Fitting a nanobody to the helices of an LpdD-like protein

A protein surface that mixes oily and charged side chains sets a binder two tasks at once: it must cover the hydrocarbon while leaving the polar groups either water or a new partner. The LpdD-like chaperone-like domain-containing protein from Lactobacillaceae has such a site, where valine, leucine, methionine and proline lie among charged and polar residues on two helical stretches and an adjoining loop.

The target sequence: MHVKTLASTEQTVQFAVTETDYTMHLKLERQTSDLLIQIIGGDVPHYGVITTVDKTGKALTTALPSRPGHVHQEKVLIDQVLKTVKPLITNNAVLVSGMHVNEITPAQMRAAMPMAHELGVALAKWLKAHPDQTQVVTYAK

The starting binder, a nanobody of 123 residues: QVQLQESGGGLVQPGGSLRLSCAASGFTFSDYTMNWVRQAPGEGREWVSSIIWYPGLTYYADSVKGRFTIARDNVKNTLYLLMDSLKSDDTAVYYCARADGMGYEFLEAMDSWGQGTQVTVSS

Residues are numbered sequentially along each chain, without an antibody numbering scheme. A script chose the replacements, and each variant was built on and compared with the best design so far, called the template. All structures and outcomes here were computed, and none was confirmed by experiment.

The first variant combined Y54F and L57I in the binder's CDR2 loop. Tyr54 lay against the target's Gln80, Met113, Pro114 and His117, and Leu57 against its Asp79, Gln80 and Lys83. The pair yielded a looser predicted binder and was set aside. The variant could not be placed reliably on the target, so its contacts are unknown. Either the missing hydroxyl or the shifted branch point of the aliphatic side chain could have been responsible.

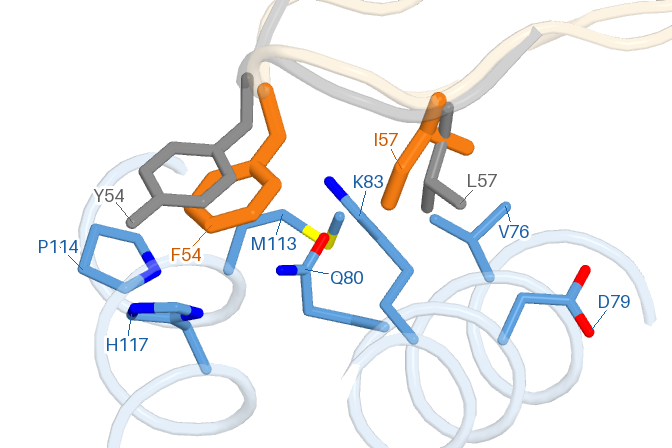
Y54F and L57I laid onto the earlier pose near target Gln80, Lys83, Met113 and His117, with old side chains gray, new ones orange and target residues blue. Throughout, dashed lines are the polar contacts of just the one model drawn; the text goes by what most predictions agree on, which may be fewer bonds.

Y54W put a larger ring in place of the same tyrosine, which reached from target Gln80 on one helix to Met113, Pro114 and His117 on the other. This variant's affinity was estimated to be close to that of the template, which stayed unchanged. Tryptophan kept the contacts on the second helix and formed a hydrogen bond to Gln80. The site apparently had room for a bigger aromatic group but offered little reward for it.

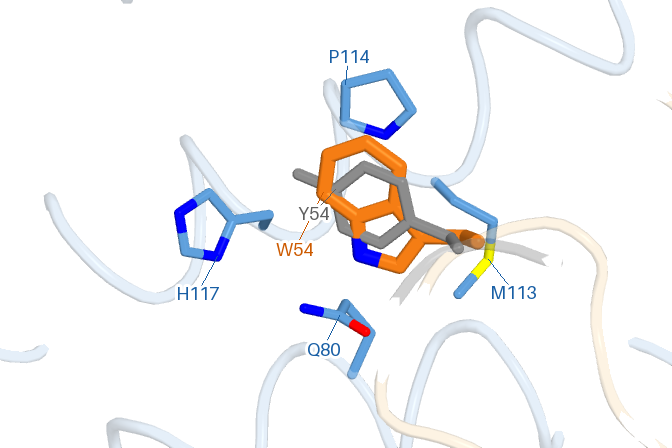
Y54W beside target Gln80, Met113, Pro114 and His117.

Next, Y54V shortened that helix-spanning side chain, while G101S altered a CDR3 glycine that only grazed target Met109. The predicted effect on binding was severely detrimental, and no dependable bound structure emerged. Valine probably could not reach across the surface that tyrosine had covered, although this variant alone could not separate the two replacements.

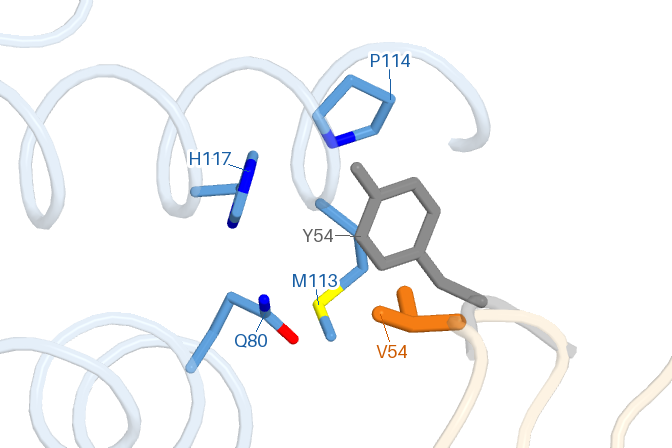
Y54V laid onto the earlier pose, with target Gln80, Met113, Pro114 and His117.

L57V came together with E105N. The binder's Leu57 rested on target Asp79, Gln80 and Lys83, whereas Glu105 in CDR3 made only glancing contact with target His72. Predicted binding worsened sharply, leaving the binder's position uncertain. Shortening the leucine is a plausible cause, since it had more contact to lose, but removing the glutamate's charge may also have mattered.

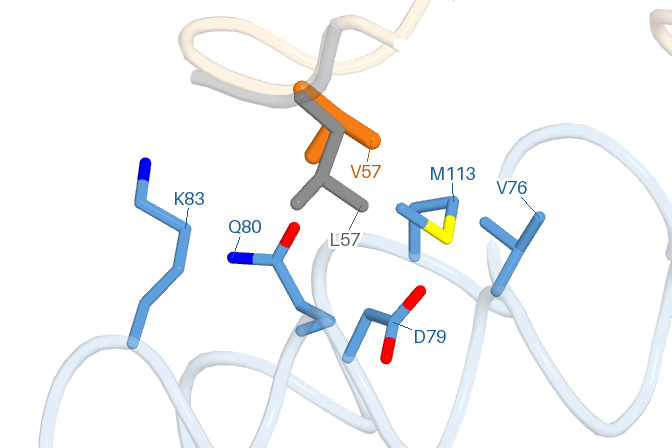
L57V superimposed on the earlier pose, near target Val76, Asp79, Gln80 and Lys83.

G101F placed a bulky ring on the CDR3 glycine at the fringe of target Met109. It yielded a weaker binder in the prediction, with no trustworthy arrangement of the complex. Glycine fits tight spaces and allows backbone shapes that other residues resist, so phenylalanine may have crowded the interface or bent the loop.

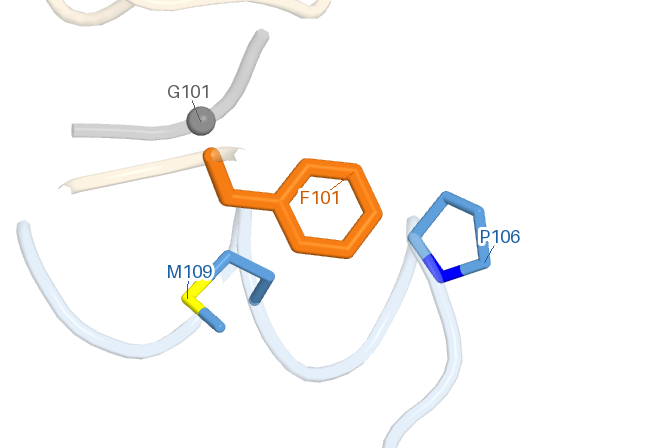
G101F beside target Pro106 and Met109.

F106D exchanged a CDR3 phenylalanine that just brushed target His72 for a small, negatively charged residue. Affinity was estimated to be higher than the template's, and this variant became the new template. Asp106 still scarcely met His72, while elsewhere the binder's Ile52 came to rest on target Val76. The local contacts do not explain the gain. One possibility is that a water-friendly residue suited this peripheral spot and let the loops settle differently.

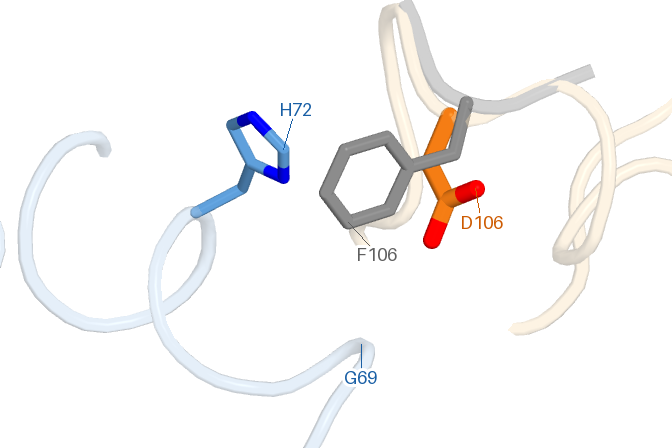
F106D near target Gly69 and His72.

With Asp106 in place, Y54V was tried alone, again removing the ring that lay on target Gln80, Met113, Pro114 and His117. The computed effect was strongly detrimental, and the binder could not be positioned with confidence. This time the loss belonged to valine alone. A short side chain that branches next to the backbone seems a poor substitute for a broad ring here.

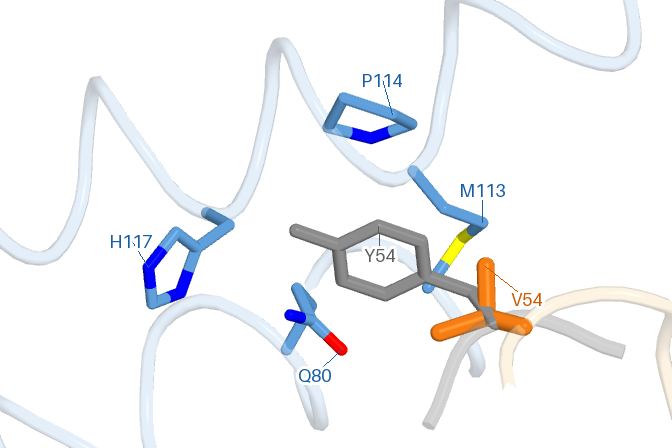
Y54V with target Gln80, Met113, Pro114 and His117.

Another variant paired Y54S, at that same aromatic position, with E105H, at the glutamate on the edge of target His72. Modelled binding worsened. Ser54 retained only a faint contact with target Pro114, although His105 now leaned on His72 and the binder's Ile52 reached target Met113. The loss was smaller than with valine, so side-chain size may not be the whole story. The added contacts could have compensated in part, or serine could have been easier for the loop to accommodate.

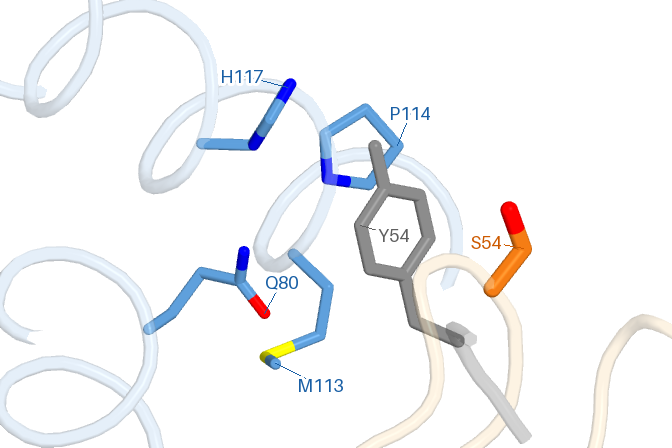
Y54S with target Gln80, Met113, Pro114 and His117.

Y104P replaced a CDR3 tyrosine that sat against target His72 and Val76. It yielded a binder predicted to be about equivalent to the template, and the tyrosine was retained. Proline kept the Val76 contact and gave up His72. An aromatic ring was apparently dispensable here in this template, perhaps because proline still covered the valine while stiffening the loop.

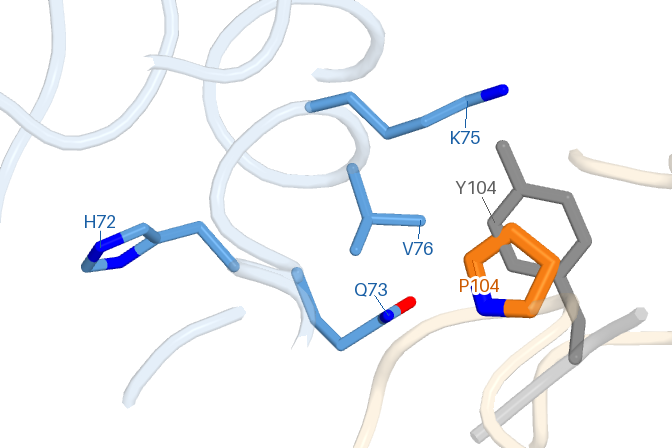
Y104P beside target His72, Gln73, Lys75 and Val76.

G56D added an acidic side chain to a CDR2 glycine whose backbone formed a hydrogen bond with target Lys83. The variant's estimated affinity was lower than that of the template. Although an aspartate near a lysine might suggest a salt bridge, Asp56 hardly contacted Lys83 and the backbone bond was gone. That bond probably depended on a turn geometry that glycine adopts easily.

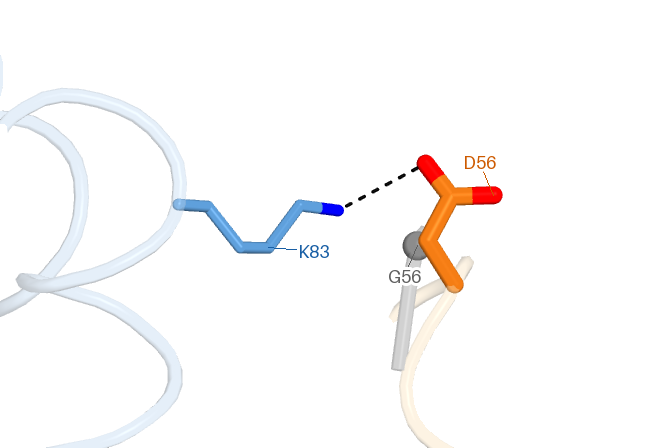
G56D next to target Lys83.

P55G and M102F changed two binder loops at once. Pro55 in CDR2 skimmed target Gln80 and Lys83, while Met102 in CDR3 lay against Gln73, Val76, Leu77 and Met113. Their joint effect on predicted binding was favorable, and both were carried forward.

Phe102 kept the methionine's partners and added target Met109 and Ala112. The backbone hydrogen bond to Lys83 passed from the binder's Gly56 to its new Gly55. The backbones of binder Gly103 and Tyr104 gained hydrogen bonds to target Gln73, and binder Trp53 reached Met109, though Tyr104 left His72. The phenyl ring probably filled the oily space between the helices more fully, while glycine may have relaxed the CDR2 turn. Neither replacement was tested alone, so the credit cannot be divided.

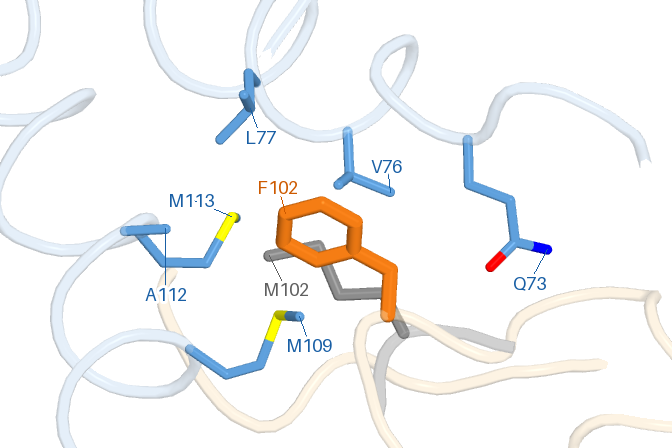
M102F among target Gln73, Val76, Leu77, Met109, Ala112 and Met113.

Y59I removed a CDR2 tyrosine that lay along target Lys75, Val76 and Asp79 and formed a hydrogen bond to the aspartate. Predicted binding worsened greatly, and no reliable complex was obtained. Isoleucine is hydrophobic, but it has neither the tyrosine's reach nor its hydroxyl, so it probably lost both surface coverage and the link to Asp79.

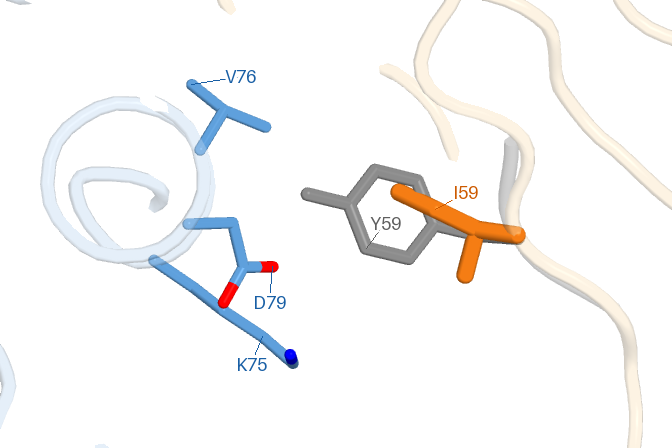
Y59I laid onto the earlier pose, with target Lys75, Val76 and Asp79.

W53Y changed the CDR2 tryptophan that rested on target Met109, Arg110 and Met113. It yielded a tighter predicted binder, which became the template. Tyr53 stayed against Arg110 and Met113 and made a hydrogen bond to the backbone of Met109, while the binder's Phe102 gained contact with target Met99 on a strand. The smaller ring may have supplied a polar anchor while allowing the phenylalanine to sit deeper.

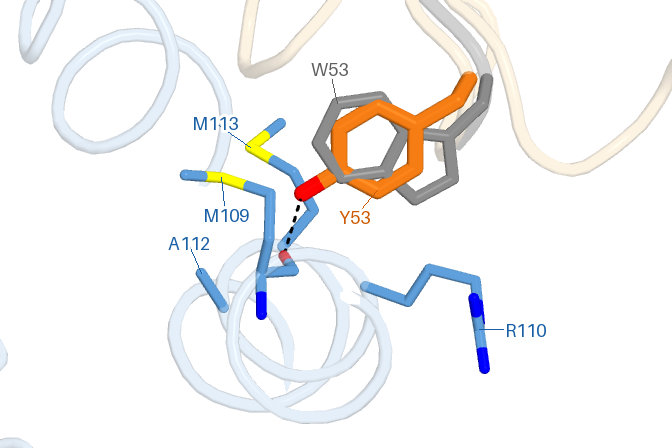
W53Y beside target Met109, Arg110, Ala112 and Met113.

L57T put a short polar residue in place of the leucine that, in this template, covered target Val76, Asp79, Gln80 and Lys83. Affinity was estimated to fall below the template's. Thr57 formed a hydrogen bond to Lys83 but lost the leucine's packing, and binder Phe102 no longer reached target Met99. A hydrogen bond to a flexible lysine competes with water, and it probably could not repay the lost contact along the helix.

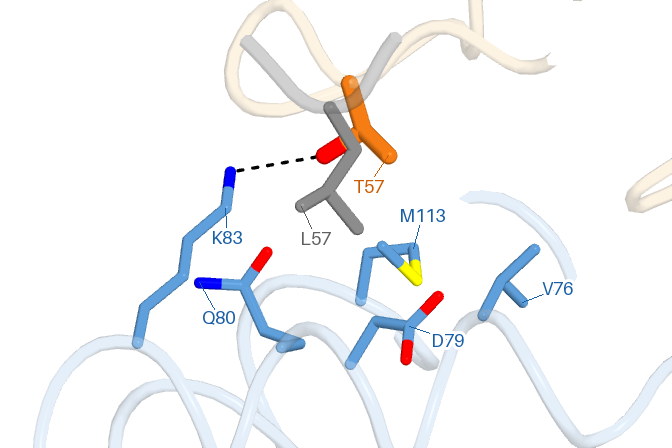
L57T near target Val76, Asp79, Gln80 and Lys83.

Y104R revisited the CDR3 tyrosine, which now lay against target Gln73, Lys75 and Val76 and bonded to Gln73 through its backbone. The predicted effect was heavily detrimental, with no credible placement of the binder. Since proline had been tolerated in an earlier template, loss of the ring may not be the full explanation. A positive charge close to Lys75 and the oily Val76 could have been unwelcome, or the position could have become more demanding as its contacts changed.

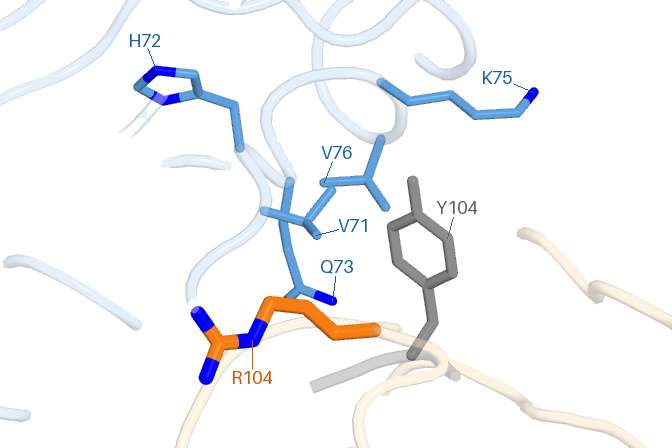
Y104R superimposed on the earlier pose, near target His72, Gln73, Lys75 and Val76.

Y59R introduced arginine where the binder's tyrosine covered target Lys75 and Val76 and bonded to Asp79. Computed binding worsened by a wide margin, and the new contacts could not be established. Arginine could in principle pair with Asp79, but it would also approach Lys75. Taken with the isoleucine result, this suggested that the site preferred a flat ring with a polar tip to either hydrocarbon or positive charge alone.

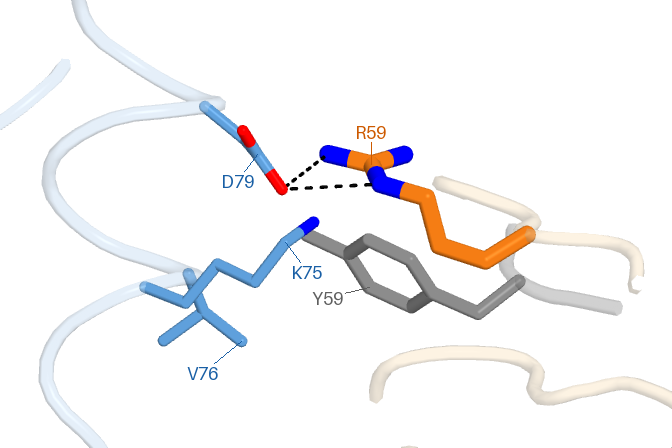
Y59R beside target Lys75, Val76 and Asp79.

The best design overall carried W53Y, P55G, M102F and F106D. It was predicted to bind far better than the starting nanobody, and its interface was modelled with confidence. That interface also included a salt bridge between Asp31 in the binder's CDR1 and target Arg110.

The final sequence: QVQLQESGGGLVQPGGSLRLSCAASGFTFSDYTMNWVRQAPGEGREWVSSIIYYGGLTYYADSVKGRFTIARDNVKNTLYLLMDSLKSDDTAVYYCARADGFGYEDLEAMDSWGQGTQVTVSS

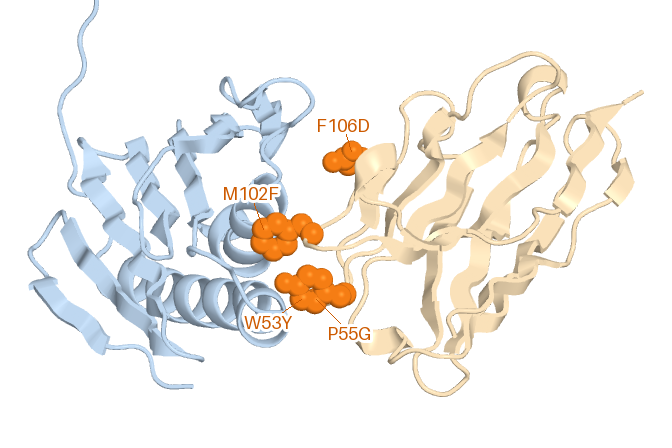
The whole final complex, with the target pale blue, the binder pale orange and the side chains that differ from the start shown as orange spheres.

For this target, the predictions favor a binder that covers the oily surface around Val76 and Met113 with aromatic rings and places hydrogen bonds around its border. In CDR2, that means tyrosine at 53 to reach the target's Met109 backbone, a broad ring such as tyrosine or tryptophan at 54, leucine at 57 along the helix, and tyrosine at 59 to meet target Asp79. Glycines at 55 and 56 appear to suit a turn that offers its backbone to target Lys83. In CDR3, the favored design has phenylalanine at 102 between the helices, a choice tested only alongside Gly55, and the backbone at 103 and 104 bonded to target Gln73. At the peripheral position 106, aspartate is preferred to phenylalanine.

The predictions disfavor small side chains at binder position 54, side chains that branch next to the backbone at 57 or 59, aspartate at 56, a bulky ring at 101, and arginine at 59 or 104 near target Lys75. On this surface, they favor a new polar contact when the packing around it is preserved.